# Reading a nanobody interface on TonB

The binder, a nanobody, covers a patch of beta strands on TonB from Aureibacter tunicatorum, along with nearby loops and one side of a helix. The surface mixes charged side chains, many acidic, with hydrophobic ones. All structures and outcomes here are computed, so real binding may differ.

Target, possibly one domain of the protein: MMILLGLNATFSFAQNGEKAKRKYKIRDNEKVYFRPDERPTYKDGRKAYFSELSRSLNYPIKARRFGIDGRVLVEVLLDEHGNIYGTEILEGPGYGLNEEAERVVLKIKGWLPAKENNEPVKSSIIIPVIFYLRK

Starting nanobody: QVQLVESGGGLVQAGGSLRLSCAASGFTISNLRAAWYRQAPGKEREWVAAIYSSSGFIRYADSVKGRFTISRDNAKNTVYLQMNSLKPEDTAVYYCNVRGVGSDGVRVDYWGQGTQVTVSA

In silico complex, binder last:
């Protein structure tokens, strides 16, 4: 249902002592929702997504040689159709791990778009990609 | 030392062309979001164009669409802005922006110092 979005979304941050949580950031002159009403979802569910991601990862030779493991946080930008139109690395150890995480995240299709007020919107999500060498 | 250096600005008559370059040193830009912004005197800085990394997705502000082209040469570690059909309204300092991951593993925004573009009527 409609809230008074023009004023509240724009000024709720500036006007009162109880701060409304932000739902979007402006990127390239467009709203990109990081906290939409309905989050984007993977068509086969979260468990299937991470199973496919894990199956698709290759351990970069440089990281293996130097014994580097760790977590890459990939920010994924999704359009109104669930298509990925950009990725950015928020955090990662390097040694090829950042690039490999991004490659696999871009390869995996099947996202359903986020919705705000029942309309598909551009959104961002953070995908953690874990590299672990031990055995 | 991480650095972005813009070049290619100058004075040009309306209808002319310029190509801006943004050369990166101290880090690799090939898989990072790169963008151009501009700021005219007395105005807020505005976004002009962006190129996203692996996807190759490119976005333009409406005011420059069809006239400007952003591109990247990974071998030269450089981002370009080809500006055609320039108008006096395009007069501004143009800034390069790249979003990367610093040596501590955390996201960081890199900015150049800017290059002046002046378009005379």
């Amino acid at each position: 249902m409609m809230i008074l979005l023009g004023l509240n979304a724009t000024f709720s941050f500036a006007q009162n002592g109880e701060k409304a949580k932000r739902k979007y950031k402006i990127r390239d002159n467009e709203k990109v929702y990081f906290r939409p009403d309905e989050r984007p979802t993977y068509k086969d569910g979260r468990k299937a997504y991470f199973s496919e991601l894990s199956r698709s990862l290759n351990y970069p030779i440089k990281a293996r040689r130097f014994g580097i493991d760790g977590r890459v946080l990939v920010e994924v930008l999704l359009d109104e159709h669930g298509n990925i139109y950009g990725t950015e690395i928020l955090e990662g150890p390097g040694y090829g791990l950042n690039e490999e995480a991004e490659r696999v995240v871009l390869k995996i299709k099947g996202w359903l778009p986020a919705k705000e007020n029942n309309e598909p919107v551009k959104s961002s999500i953070i995908i953690p990609v874990i590299f672990y060498l031990r055995k | 030392q991480v650095q972005l250096v813009e070049s290619g600005g100058g004075l040009v008559q309306a209808g002319g062309s310029l190509r801006l370059s943004c050369a990166a040193s101290g880090f690799t830009i090939s898989n990072l979001r790169a963008a151009w912004y501009r700021q005219a005197p007395g105005k807020e800085r505005e976004w002009v164009a962006a190129i996203y990394s692996s996807s190759g997705f490119i976005r333009y502000a409406d005011s420059v669409k069809g006239r400007f082209t952003i591109s990247r040469d990974n071998a030269k570690n450089t981002v370009y802005l080809q500006m055609n059909s320039l108008k006096p309204e395009d007069t501004a300092v143009y800034y390069c922006n790249v979003r990367g991951v610093g040596s501590d593993g955390v996201r960081v925004d890199y900015w150049g110092q800017g290059t002046q573009v002046t378009v005379s009527a």

Numbering runs sequentially along each chain, not by an antibody scheme. Mutations are always in the binder, whose variable loops are CDR1, CDR2 and CDR3. Each trial modifies the working design, the best so far, and is compared with it.

## Trial 1

What happens when CDR2 takes Tyr52 to Gln and Ser53 to Thr?

Prediction: Computed affinity falls sharply. Tyr52 hydrogen-bonds to the target's Asp28 and rests against Leu77 and Gly86, while Ser53 hydrogen-bonds to Glu102. The variant has no reliable pose. Losing the ring's broad surface may matter, but either mutation could be responsible.

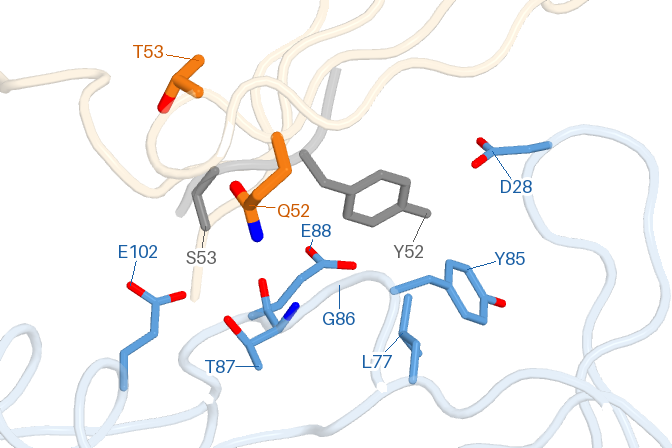
Tyr52 to Gln and Ser53 to Thr on the earlier pose near target Asp28, Leu77 and Glu102, with old side chains gray, new ones orange and target residues blue. Only one of the repeated predictions is pictured each time, with dashes for its possible hydrogen bonds; the text counts only contacts that most of the models share.

## Trial 2

How does the design respond to Arg33 to Lys in CDR1 with Arg59 to Tyr in CDR2?

Prediction: The pair is predicted to be very damaging. The arginines form salt bridges with the target's Asp28 and Glu30 respectively, and Arg33 also touches Glu88. The variant cannot be placed with confidence. Lysine keeps the charge but lacks arginine's forked hydrogen-bonding tip, and tyrosine is neutral, so both bridges may suffer.

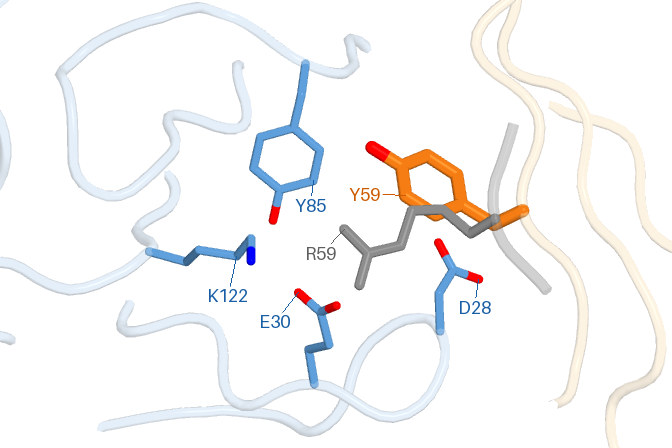
Arg59 to Tyr, with target Asp28, Glu30, Tyr85 and Lys122.

## Trial 3

What follows from Ser54 to Lys and Ser55 to Trp in CDR2?

Prediction: The variant is predicted to bind much worse. Both serines only graze Leu106 on the target's helix, and no dependable pose emerges once they are replaced. One or both larger side chains may crowd this turn.

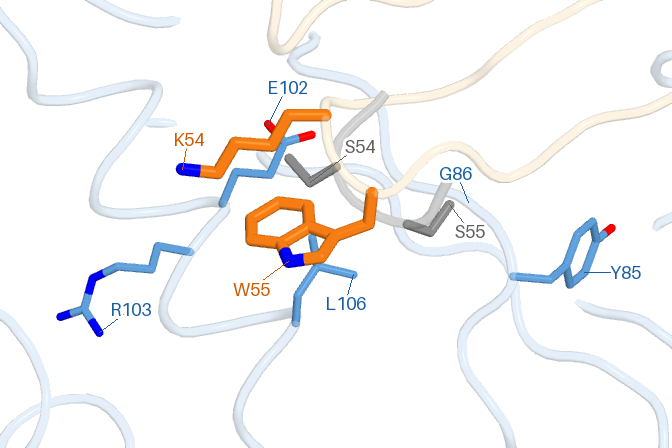
Ser54 to Lys and Ser55 to Trp, with target Tyr85, Glu102, Arg103 and Leu106.

## Trial 4

What does Arg107 to Leu do in CDR3?

Prediction: A large drop in affinity is expected. Arg107 forms a salt bridge with the target's Glu75, lies against Glu88 and Leu90, and shares a backbone hydrogen bond with Leu90. With leucine, the pose is uncertain. Pairing with the acid probably outweighs any repulsion from the target's nearby Arg27.

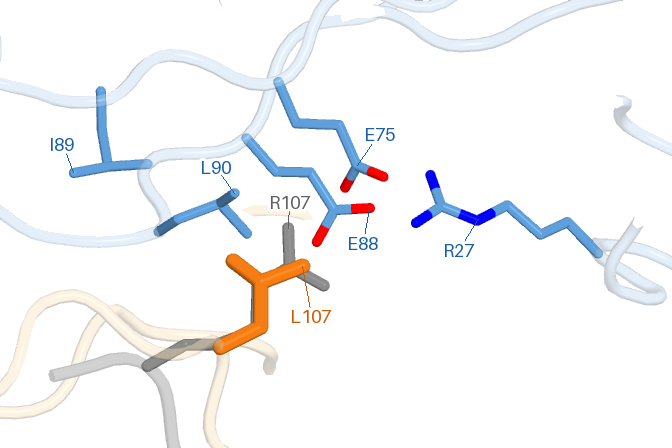
Arg107 to Leu on the earlier pose, with target Arg27, Glu75, Glu88 and Leu90.

## Trial 5

How does Val101 to Tyr in CDR3 fare?

Prediction: Modelled binding is far weaker. Val101 makes a hydrophobic contact with the target's Ile89, whereas the tyrosine variant has no trustworthy placement. A rigid ring with a polar tip may fit this spot poorly.

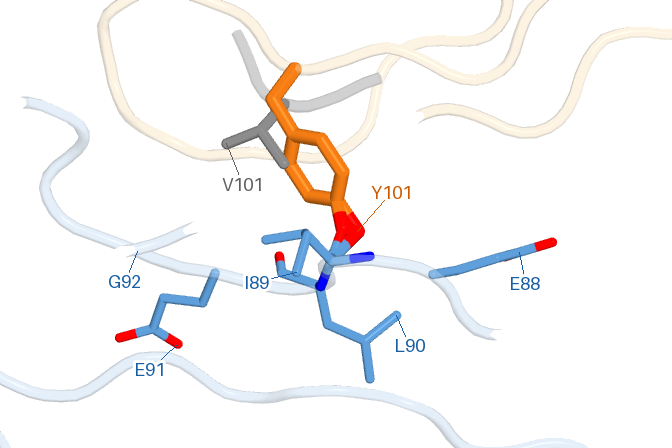
Val101 to Tyr beside the target stretch from Glu88 to Gly92.

## Trial 6

What comes of Tyr52 to Ile in CDR2 with Gly100 to Asp in CDR3?

Prediction: Predicted affinity falls steeply, and the pose is unresolved. Isoleucine cannot make Tyr52's hydrogen bond to the target's Asp28. Gly100 has no stable target contact, but aspartate could restrict the loop and brings negative charge toward an acidic surface. The two effects cannot be separated.

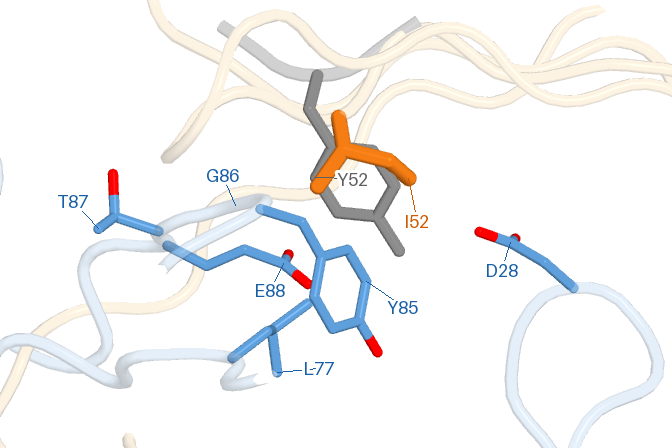
Tyr52 to Ile on the earlier pose, with target Asp28, Leu77 and Gly86.

## Trial 7

What is the effect of Ser55 to Ile alone?

Prediction: This mutation is predicted to be damaging. Serine's light touch on the target's Leu106 gives way to an uncertain pose. That contact explains little, though the position may need a hydroxyl or have limited room.

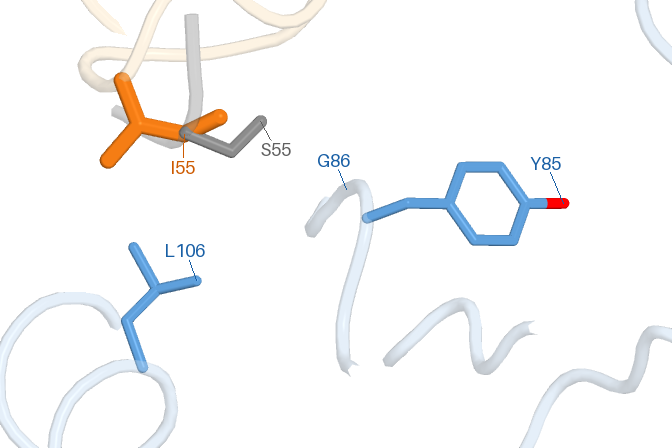
Ser55 to Ile on the earlier pose, with target Tyr85, Gly86 and Leu106.

## Trial 8

How does Arg59 to Tyr behave by itself?

Prediction: The design is predicted to bind worse, with no reliable pose. Arg59's salt bridge to the target's Glu30 seems worth its closeness to the positive Lys122. The loss is smaller than in trial 2, suggesting that Lys33 adds a cost there.

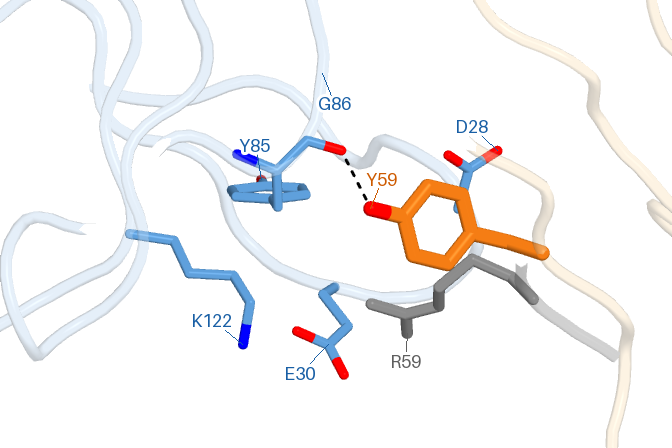
Arg59 to Tyr, with target Asp28, Glu30, Tyr85 and Lys122.

## Trial 9

What results from Tyr52 to Pro and Ser55 to Pro?

Prediction: Computed binding weakens greatly, leaving no credible pose. Tyr52's contacts with the target's Asp28, Leu77 and Gly86 depend on a side chain that proline cannot mimic. Proline also constrains the backbone and lacks an amide hydrogen, so either mutation might distort CDR2.

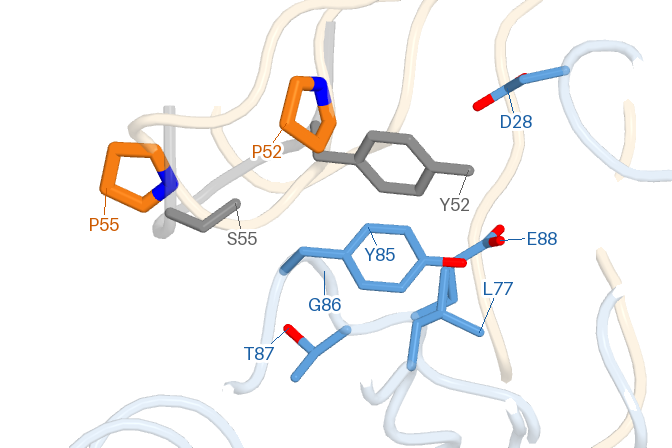
Tyr52 to Pro and Ser55 to Pro on the earlier pose, with target Asp28, Leu77 and Tyr85.

## Trial 10

What happens with Ser30 to Tyr in CDR1 and Ser55 to Thr in CDR2?

Prediction: Predicted affinity rises substantially. Position 30 goes from no stable contact to brushing the target's Glu99. Where Ser55 grazes Leu106, Thr55 packs against the target's Tyr85 and hydrogen-bonds to its backbone. Elsewhere, the binder's Trp47 and Ala50 gain contacts with Asp28, and Ser54 hydrogen-bonds to Thr87.

Threonine's combination of hydroxyl and methyl may suit this site, though this trial cannot divide the credit. Both mutations enter the working design.

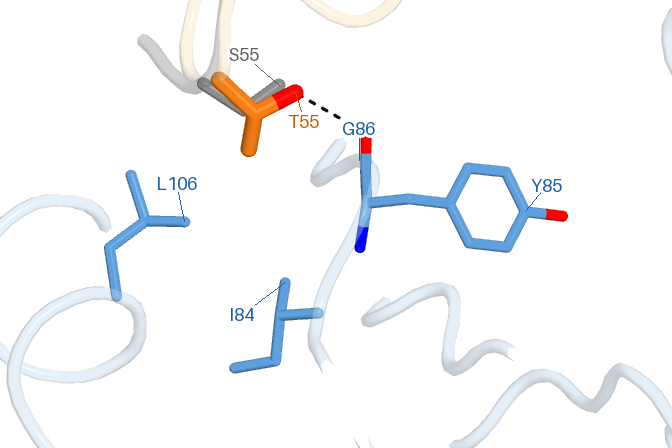
Ser55 to Thr, with target Ile84, Tyr85, Gly86 and Leu106.

## Trial 11

How do Ile29 to Phe in CDR1 and Val101 to Leu in CDR3 affect the design?

Prediction: Together they are predicted to be advantageous. Neither residue at position 29 holds a target contact, and Leu101 keeps valine's contact with Ile89. The binder's Asn31 gains packing against Glu102, and Arg107 against Glu88. Leucine, being flexible and nonpolar, may fit where tyrosine does not, but the source of the gain is unclear. Both mutations are kept.

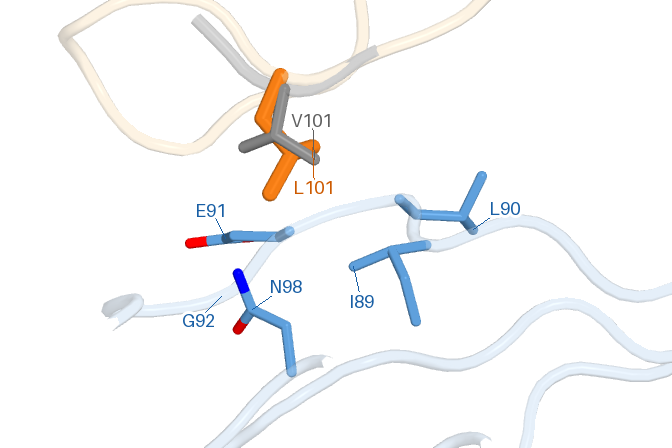
Val101 to Leu, with target Ile89, Leu90 and Asn98.

## Trial 12

What follows from Arg33 to Asp in CDR1 and Ala50 to Ser in CDR2?

Prediction: Much weaker binding is expected. Arg33 forms a salt bridge with the target's Asp28, and Ala50 sits against the same residue. The variant lacks a convincing pose. Setting one acid opposite another is the likeliest cause, although Ser50 may contribute.

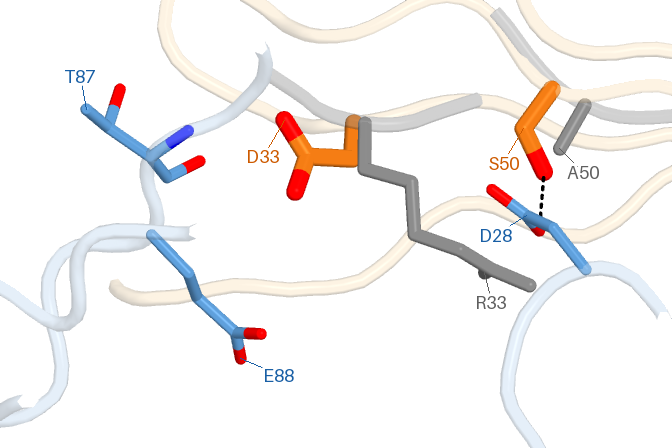
Arg33 to Asp and Ala50 to Ser, with target Asp28, Thr87 and Glu88.

## Trial 13

What does Ser54 to Gly do in CDR2?

Prediction: The design is predicted to bind better. Ser54 hydrogen-bonds to the target's Thr87 and touches Leu106, while glycine makes no lasting contact. Other contacts go too, including Tyr52's hydrogen bond to Asp28. In exchange, the binder's Thr28 hydrogen-bonds to Glu99, and Phe29 packs against Ile89 and Glu102.

Extra room or backbone freedom may let CDR1 settle against the helix. Gly54 joins the working design.

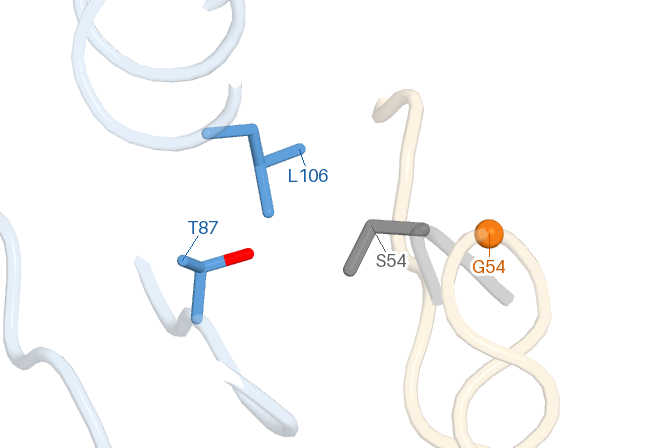
Ser54 to Gly, with target Thr87 and Leu106.

## Trial 14

What is the effect of Tyr30 to Ser together with Thr55 to Ser?

Prediction: Modelled affinity falls a long way. In the working design, Tyr30 now lies against the target's Glu99, Glu102 and Arg103, and Thr55 holds Tyr85. Neither serine keeps a stable contact. The binder's Thr28 loses Glu99 and Phe29 loses Ile89. Tyr52 and Ser53 regain their original hydrogen bonds, apparently without compensating.

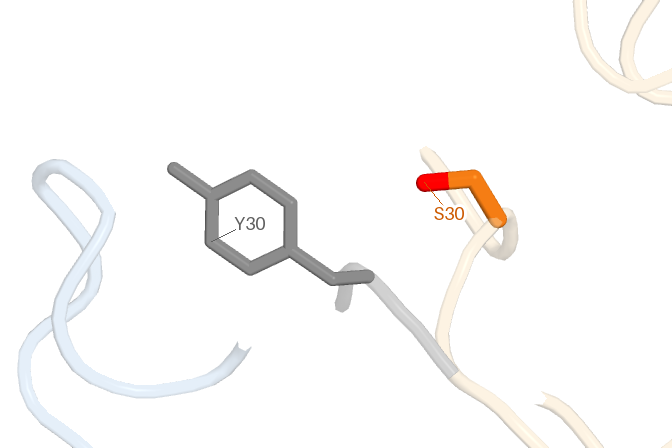
Tyr30 to Ser, with the old binder laid onto the new pose and no target residue drawn.

## Trial 15

How does Thr55 to Ser fare alone?

Prediction: It is predicted to be severely damaging. Thr55's hydrogen bond and packing with the target's Tyr85 give way to a serine contact with Leu106. The pose shifts, and the binder's Thr28 and Phe29 lose their hold on Glu99 and Ile89. Threonine's methyl probably provides packing and orients the hydroxyl, which would explain why neither serine nor isoleucine does well here.

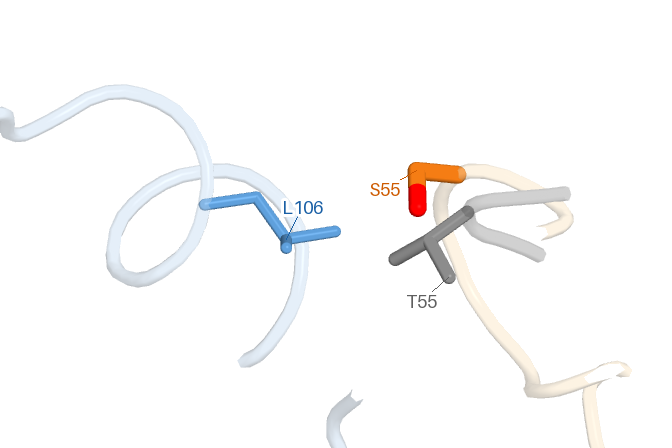
Thr55 to Ser, with the old binder laid onto the new pose and target Leu106 shown.

## What this target wants

The best design comes from trial 13 and carries Ile29 to Phe, Ser30 to Tyr, Ser54 to Gly, Ser55 to Thr and Val101 to Leu. It has a confidently modelled interface and is predicted to bind far better than the start.

Final nanobody: QVQLVESGGGLVQAGGSLRLSCAASGFTFYNLRAAWYRQAPGKEREWVAAIYSGTGFIRYADSVKGRFTISRDNAKNTVYLQMNSLKPEDTAVYYCNVRGLGSDGVRVDYWGQGTQVTVSA

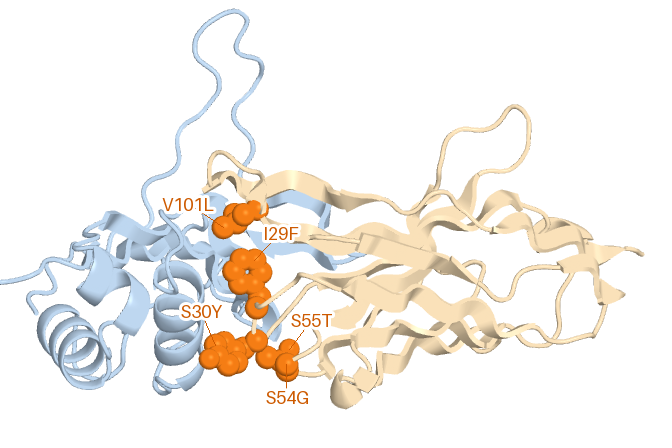
The final complex, with the target pale blue, the binder pale orange and side chains that differ from the start as orange spheres.

The predictions favor binder arginines facing the target's acids: Arg33 at Asp28, Arg59 at Glu30, and Arg107 at Glu75 and Glu88. Arg99 also pairs with Glu88 but is untested. In CDR2, they favor threonine at 55, anchored on the target's Tyr85, and glycine at 54.

Tyr52 covers the target's strands, Phe29 and Tyr30 meet its helix, and aliphatic Leu101 rests on Ile89. These residues are worth keeping, though their support comes from contacts and paired mutations.

The predictions argue against neutral replacements for Arg59 or Arg107, tyrosine at 101, and serine or isoleucine at 55. Less certainly, they discourage an acid at 33 and bulky residues or prolines in the CDR2 turn.